Reshaping a nanobody against a MerR family regulator

A tryptophan sits on one helix of this target, its broad ring sharing a site with phenylalanines and several acidic glutamates. The protein is a MerR family transcriptional regulator from Bacteroidota, possibly just one domain of it, and the binder is a nanobody of 126 residues. Every structure and binding change here is a computer prediction, not an observation.

The target: MLINELSKKTGVTIHTLRYYENLGLIQGTADENVKTNNYKNYDESVIERIQIIAEAKEVGFTLAEIKKMLESWFGGTLKEKELHKLFSEKIKEIDTKIKQLKQMKKRLEKVVKEVGNGLEC

The starting nanobody: QVQLVESGGGSVQAGGSLRLSCAASGNTDYIRWMGWFRQAPGKEREGVAALYTLNGYPYYADSVKGRFTVSLDNAKNTVYLQMNSLKPEDTALYYCAAREALGFPSHLKPSKYDYWGQGTQVTVSA

The predicted pose of the binder on its target:
């Protein structure tokens, strides 16, 4: 399928799809007689890659991390240790954010209590 | 928690059509996959059709391609299964299922789904 059909089927803009291709996240096949990117063909496996990109971005993976994930998953050499490390590090990042958000919530709870007891010293 | 309620099951003669509905309620903000599964008596539960909720892109079991259509109404959090050209072998208890993000490939594998409905019976007579 051409890039416009891919964009329609995935809901991802042509600009974003080209950005993903430039980063090596997706790949099309070019006709030897045609030298423009507008004539590249994408098979249906690219739709699966785009869905994985969308899901991974939602939980906070960067495009660089997603590229490593895709290379391990689709590259023919599964690197379970690297994938485990990637997910484990993301979990630690999320744990840190949870702690920060809990501290922010606790500060606001104190302010609400102080407002309820009056704003004077 | 997500709650799934199926409807639209029934009896029909071979060659007929039915439309199943599945309404999702509760904490649905992170649901990214919804699908239909079926279980005939004495058989394992198998995937029928599923879709990705953000773009509606569908996946089908080979046995139903060209006959069944899965679709989503985002406004109602409802997934549909249009079943055409029904065959006696389509007779089964049909389940709606849903799953959150990061379910890498195997969209029709029951073990990948977190939330399940109670099922609706479809019976196709010869």
């Amino acid at each position: 399928m051409l890039i416009n059909e891919l964009s329609k089927k995935t809901g991802v803009t042509i600009h974003t799809l080209r950005y993903y291709e430039n980063l090596g996240l997706i790949q099309g096949t070019a006709d030897e007689n045609v030298k423009t990117n507008n004539y590249k063909n994408y098979d249906e496996s690219v739709i699966e890659r785009i869905q994985i990109i969308a899901e991974a971005k939602e939980v906070g993976f960067t495009l660089a991390e997603i590229k490593k994930m895709l290379e391990s998953w689709f590259g023919g050499t599964l690197k379970e240790k690297e994938l485990h490390k990637l997910f484990s590090e993301k979990i630690k990042e999320i744990d840190t954010k949870i702690k920060q958000l809990k501290q922010m919530k606790k500060r606001l709870e104190k302010v609400v209590k102080e407002v309820g007891n009056g704003l004077e010293c | 928690q997500v709650q799934l309620v199926e409807s639209g099951g029934g009896s029909v003669q071979a060659g007929g059509s039915l439309r199943l509905s599945c309404a999702a309620s509760g904490n649905t903000d992170y649901i990214r996959w919804m699908g239909w599964f079926r279980q005939a008596p004495g058989k394992e539960r198998e995937g029928v059709a599923a879709l990705y909720t953000l773009n509606g892109y569908p996946y089908y079991a080979d046995s139903v391609k060209g006959r069944f259509t899965v679709s989503l109404d985002n406004a109602k959090n409802t997934v549909y299964l249009q079943m055409n050209s029904l065959k006696p072998e389509d007779t089964a208890l049909y389940y709606c299922a849903a799953r959150e993000a990061l379910g890498f490939p195997s969209h029709l594998k029951p073990s990948k789904y977190d939330y399940w409905g109670q099922g609706t019976q479809v019976t196709v007579s010869a």

Numbering runs sequentially along each chain, with no antibody scheme. All swaps are in the nanobody's binding loops, CDR1 to CDR3. Each mutant is built on the current lead, the best design so far, which stays unless beaten.

Problem: Assume p.Tyr57Asn/p.Phe104Leu is introduced. Is binding predicted to drop?

Solution: Yes, it is predicted to drop, and the model cannot place the mutant reliably. In the lead, Tyr57 in CDR2 rests against target Lys9 and Ile47, and Phe104 in CDR3 against target Trp73 and Phe87. Both swaps remove a ring, which may cost contact surface.

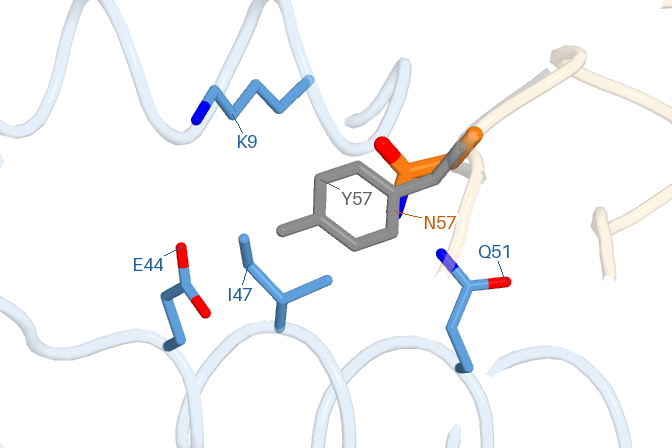
The p.Tyr57Asn swap, old side chain gray and new orange, with target Lys9, Glu44, Ile47 and Gln51 in blue. Each close-up shows one of several predicted models, with close polar atoms joined by dashes; the text follows the consensus of the predictions, so the two can differ.

Problem: Does p.Tyr30Val/p.Arg32Gln bind less or more avidly than the current lead?

Solution: Far less avidly, by prediction, with no dependable docking. In CDR1, Tyr30 has no lasting contact, but Arg32 forms a salt bridge with target Glu58. Neutral glutamine cannot replace that charge, making it the likelier culprit.

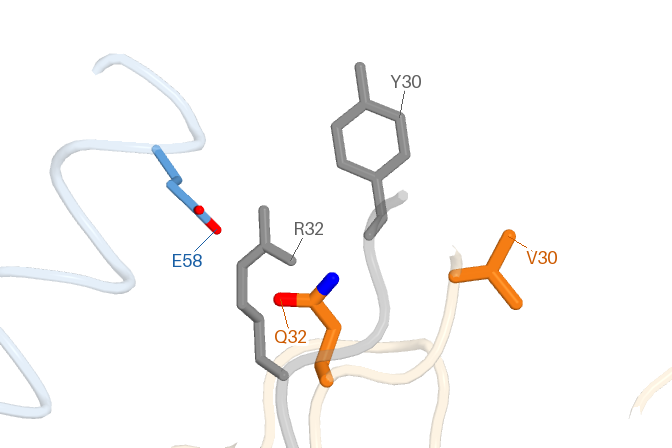
The p.Tyr30Val/p.Arg32Gln swaps with target Glu58.

Problem: Rank p.Leu102Tyr/p.Pro105Ile against the current lead: which binds more strongly?

Solution: The lead, by a wide predicted margin, and the mutant's position is uncertain. In CDR3, Leu102 lies against target Glu55, Ala56 and Val59, its backbone hydrogen-bonded to Glu55, while Pro105 meets target Glu48 and Trp73. A buried hydroxyl or a reshaped loop could be responsible.

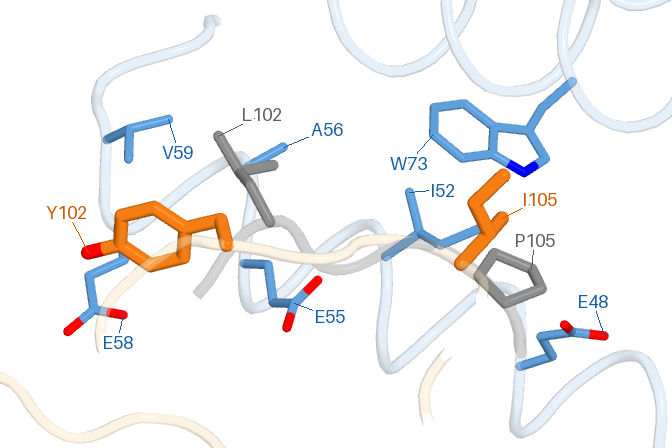
The p.Leu102Tyr/p.Pro105Ile swaps with target Glu48, Glu55, Ala56, Val59 and Trp73.

Problem: Suppose we make p.Phe104Val/p.Pro105Phe. Is binding predicted to fall?

Solution: Yes, the prediction is weaker. Val104 keeps target Trp73 but trades Phe87 for Ile52, and Phe105 keeps Trp73 but loses Glu48. In CDR2, Asn55 also loses its hydrogen bond to the backbone of target Thr10. Moving the ring along the loop apparently fails to preserve the fit.

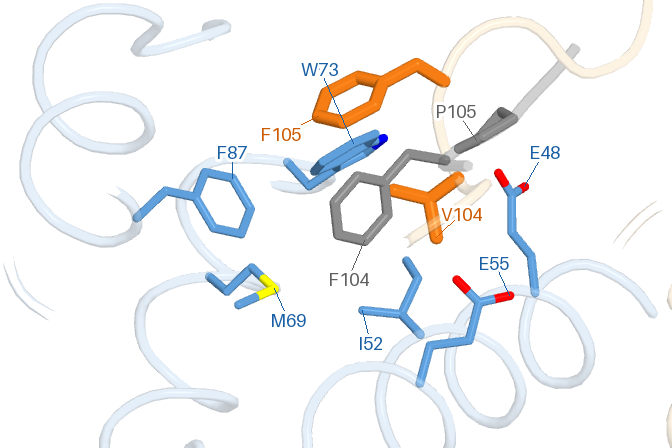
The p.Phe104Val/p.Pro105Phe swaps with target Glu48, Ile52, Trp73 and Phe87.

Problem: Would p.Trp33Gln/p.Phe104Leu bind less or more avidly than the current lead?

Solution: Less avidly, the model predicts, and it finds no convincing arrangement. Trp33 in CDR1 normally covers target Gln51 and hydrogen-bonds to Glu55. Glutamine offers less surface, and leucine again replaces the ring beside target Trp73, so either swap may contribute.

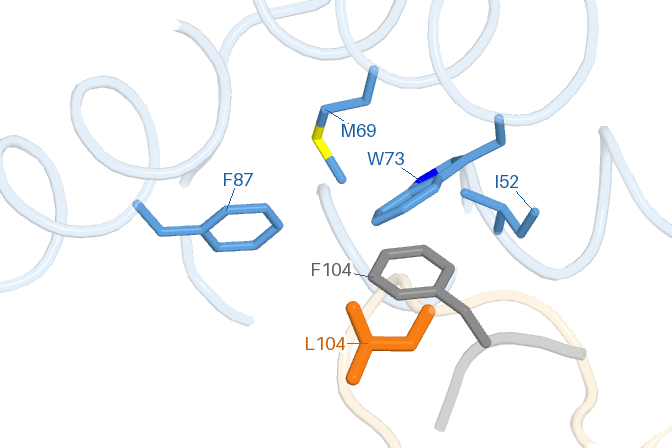
The p.Phe104Leu swap with target Ile52, Met69, Trp73 and Phe87.

Problem: Which binds more strongly, p.Leu102Phe/p.Pro105Gly or the current lead?

Solution: The mutant is predicted to be stronger and becomes the lead. Phe102 keeps the backbone bond to target Glu55 and contact with Ala56, loses Val59, and reaches Phe61, Met69 and Phe87. Gly105 only grazes target Trp73. The larger ring plausibly fills a hydrophobic pocket, though glycine's flexibility may help too.

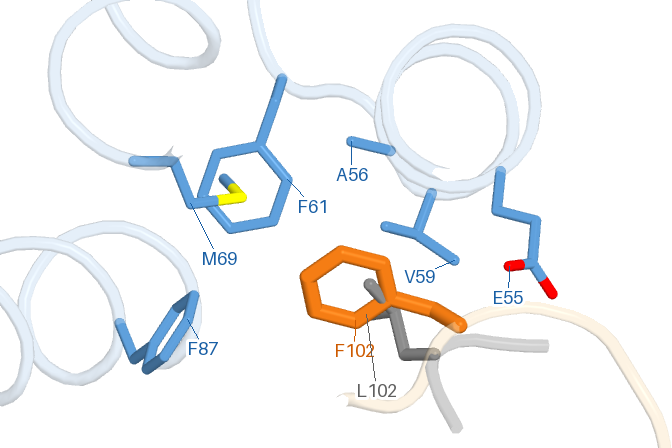
The p.Leu102Phe swap with target Glu55, Ala56, Phe61, Met69 and Phe87.

Problem: Assume p.Arg32Lys/p.Phe102Tyr comes next. Is binding predicted to drop?

Solution: Yes, it is predicted to drop sharply, leaving no trustworthy complex. Lysine keeps the charge facing target Glu58 but lacks arginine's forked, hydrogen-bonding tip. Tyrosine brings a hydroxyl to the greasy pocket around target Met69 and Phe87. Either could hurt.

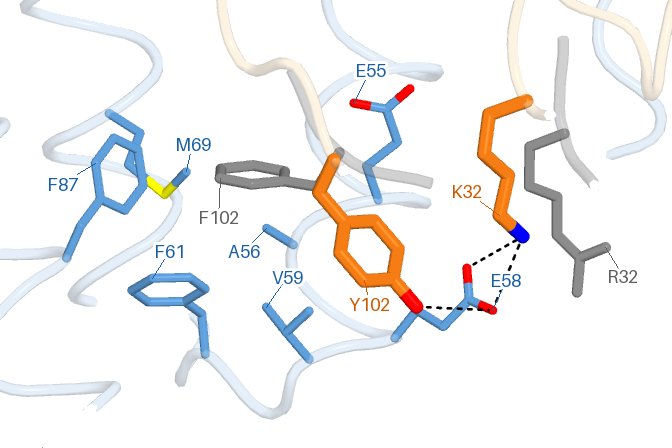
The p.Arg32Lys/p.Phe102Tyr swaps with target Glu58, Phe61, Met69 and Phe87.

Problem: Is p.Asn55Thr/p.Gly105Tyr a less or more avid binder than the current lead?

Solution: Less avid, according to the prediction. Thr55 sits against target Thr10 just as Asn55 does in the lead, and Tyr105 merely brushes target Glu48 and Trp73. These similar contacts do not explain the loss.

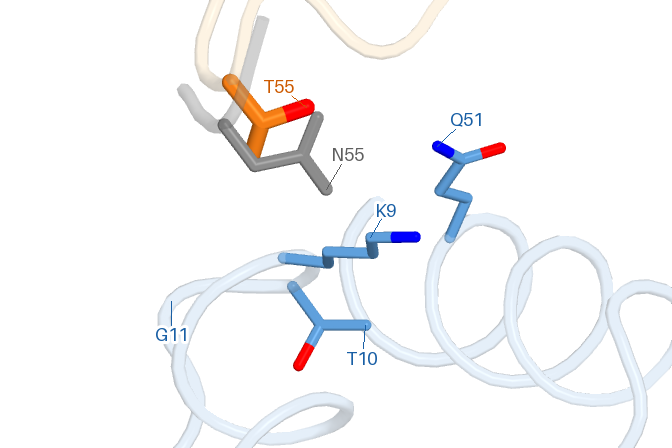
The p.Asn55Thr swap with target Lys9, Thr10 and Gly11.

Problem: Rank p.Tyr52Leu/p.Ala101Trp against the current lead: which is stronger?

Solution: The lead is predicted to be much stronger, and the mutant cannot be placed with confidence. Tyr52 in CDR2 lies over target Gln51 and Glu55, and Ala101 in CDR3 also touches Glu55. Leucine gives up a flat face, while tryptophan may crowd that glutamate.

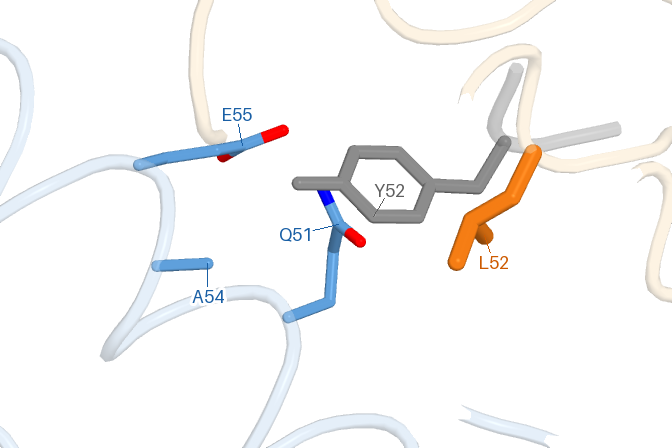
The p.Tyr52Leu swap with target Gln51, Ala54 and Glu55.

Problem: Suppose p.Tyr52Phe/p.Phe104His is introduced. Is binding predicted to fall?

Solution: No, it is predicted to rise, and this becomes the lead. Phe52 still covers target Gln51 and Glu55. His104 keeps target Trp73, leaves Ile52, Met69 and Phe87, meets Phe74, and hydrogen-bonds to Glu48. The backbone of Gly105 also bonds to Glu48, and Arg32 settles against target Glu55 as Ala101 eases away. A polar ring seems suited to this boundary between acidic and aromatic residues, though neither swap is tested alone.

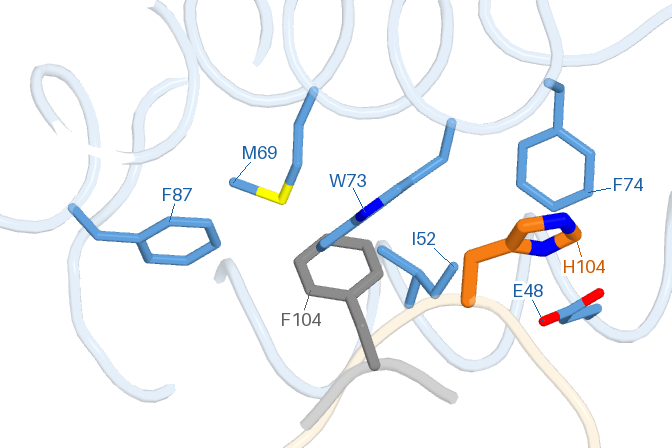
The p.Phe104His swap with target Glu48, Trp73, Phe74 and Phe87.

Problem: Does p.Tyr59Asp/p.Ala101Thr bind less or more avidly than the current lead?

Solution: Much less avidly, in the model. Tyr59 in CDR2 hydrogen-bonds to target Gln51, whereas Asp59 makes no persistent contact. Thr101, like alanine, only skims target Glu55. Aspartate is probably too short, and its charge may be unwelcome near this acidic surface.

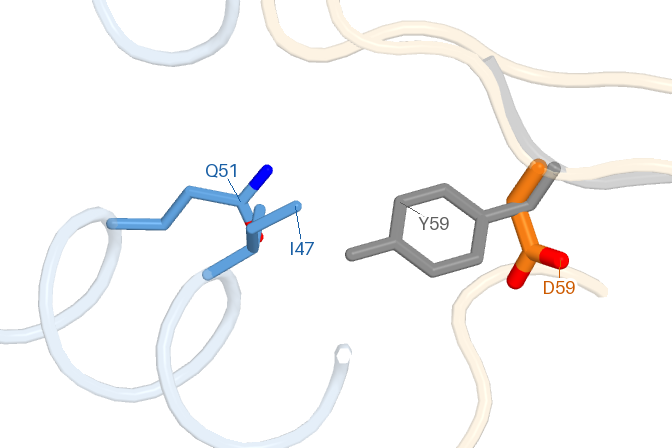
The p.Tyr59Asp swap with target Ile47 and Gln51.

Problem: Which binds more strongly, p.Arg32Ser/p.His107Met or the current lead?

Solution: The lead is predicted to win by far, and the mutant's docking is unresolved. Serine can reproduce neither Arg32's reach across target Glu55 nor its salt bridge to Glu58. His107 in CDR3 has only glancing contact with target Glu48 and Gln51, so suspicion falls mainly on losing arginine.

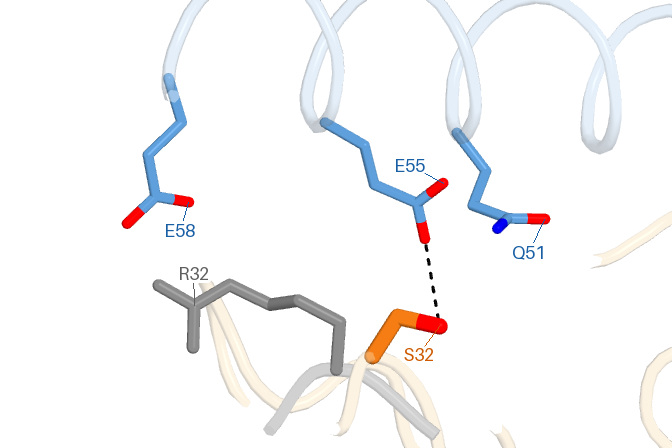
The p.Arg32Ser swap with target Gln51, Glu55 and Glu58.

Problem: Assume p.Arg32His/p.Tyr57Phe is made. Is binding predicted to drop?

Solution: Yes, a steep drop is predicted. His32 hydrogen-bonds to target Glu55 and Glu58, but the salt bridge is gone. Phe57 keeps target Ile47 while losing Lys9 and the hydrogen bond Tyr57 makes to Glu44 in the lead. Both the charge and the hydroxyl may matter.

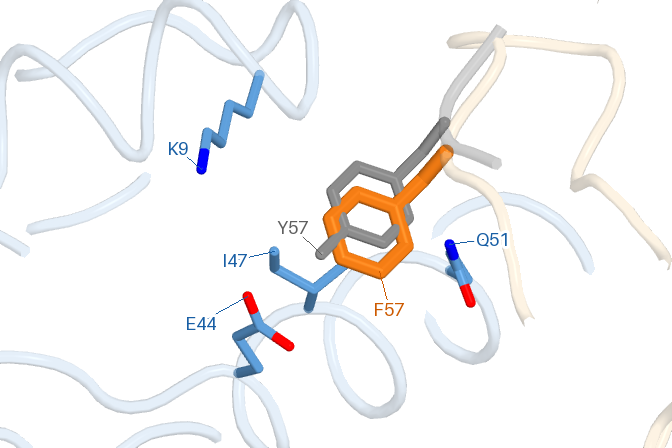
The p.Tyr57Phe swap with target Lys9, Glu44 and Ile47.

Problem: Would p.Tyr57Lys/p.Gly103Val bind less or more avidly than the current lead?

Solution: Far less avidly, the model suggests, with no reliable placement. Lysine removes the ring from target Ile47 and puts a positive charge near Lys9. Gly103 in CDR3 passes lightly by target Glu48, Ile52 and Trp73, where branched valine may not fit.

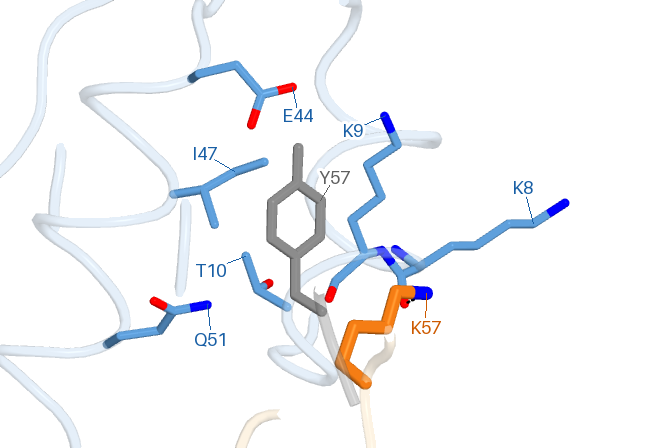
The p.Tyr57Lys swap with target Lys9, Glu44 and Ile47.

Problem: Rank p.Phe52Tyr/p.Leu54Arg against the current lead: which binds more strongly?

Solution: The mutant is predicted to be stronger and takes the lead. In CDR2, Leu54 hardly reaches target Ala54 and Glu58, but Arg54 forms salt bridges with Glu55 and Glu58. The restored Tyr52 keeps its packing and hydrogen-bonds to target Glu55. Arg32 gains a salt bridge to that glutamate and Trp33 leans on it, while Asn55 loses its packing against target Thr10. Better pairing of the acidic patch likely explains the joint gain.

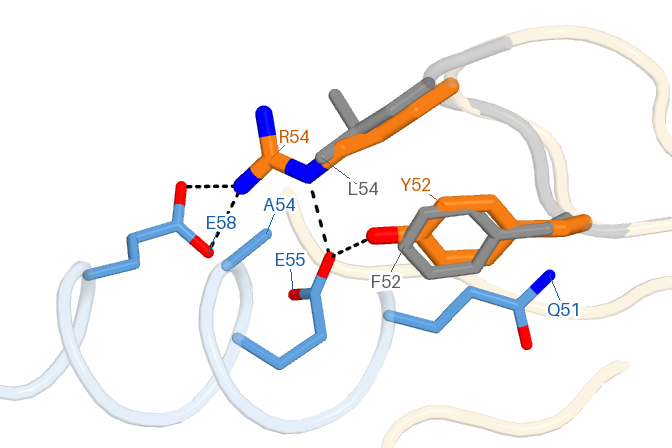
The p.Phe52Tyr/p.Leu54Arg swaps with target Gln51, Ala54, Glu55 and Glu58.

Problem: Suppose we introduce p.Trp33Gln/p.Tyr57Asn. Is binding predicted to fall?

Solution: Yes, a large fall is predicted. Gln33 loses tryptophan's hold on target Gln51 and Glu55. Asn57 keeps target Lys9 and Ile47, but exchanges the Glu44 hydrogen bond for one to Lys9's backbone. Tyr52 lets go of target Glu55, and Tyr30 of Glu58. New contacts, from Arg54 to target Ala54 and His107 to target Glu48, apparently cannot compensate.

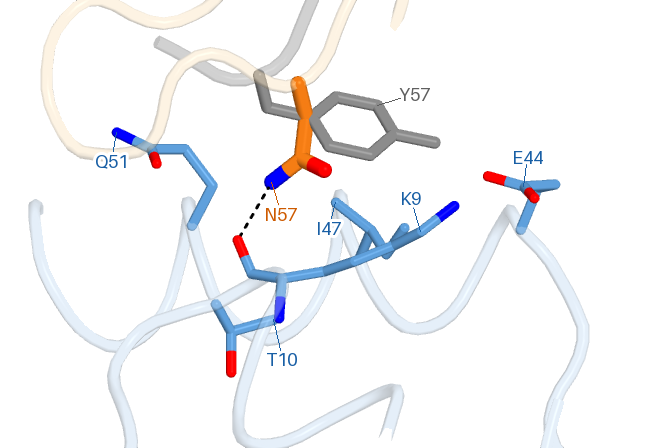
The p.Tyr57Asn swap with target Lys9, Thr10, Glu44 and Ile47.

The best design overall carries p.Leu54Arg/p.Leu102Phe/p.Phe104His/p.Pro105Gly. It is predicted to bind far better than the start, with a confidently modelled interface.

The final nanobody: QVQLVESGGGSVQAGGSLRLSCAASGNTDYIRWMGWFRQAPGKEREGVAALYTRNGYPYYADSVKGRFTVSLDNAKNTVYLQMNSLKPEDTALYYCAAREAFGHGSHLKPSKYDYWGQGTQVTVSA

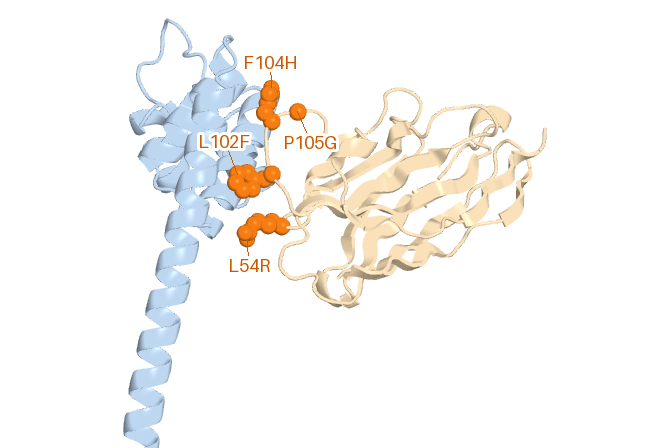
The whole final complex, target pale blue and nanobody pale orange, with side chains that differ from the start as orange spheres.

What does this target want? Since swaps come in pairs, single-position preferences are inferences. The predictions favor arginines at nanobody positions 32 and 54, facing target Glu55 and Glu58. They favor Trp33 and an aromatic ring at 52 over target Gln51 and Glu55, with Tyr57 and Tyr59 offering hydrogen bonds to target Glu44 and Gln51, and Asn55 to the backbone of target Lys9 and Thr10.

In CDR3, they favor hydrophobic Phe102, which ends up against target Ala56, Val59 and Phe87. They also favor the polar ring of His104 between target Glu48 and Trp73, flanked by glycines, with the backbone of Gly105 bonding to Glu48.

The changes to avoid, each found only in mutants predicted to be weaker, are replacing Arg32 (even with lysine), Trp33 or Tyr57, and introducing aspartate at 59, tyrosine at 102, leucine or valine at 104, or more bulk at 101, 103 or 105.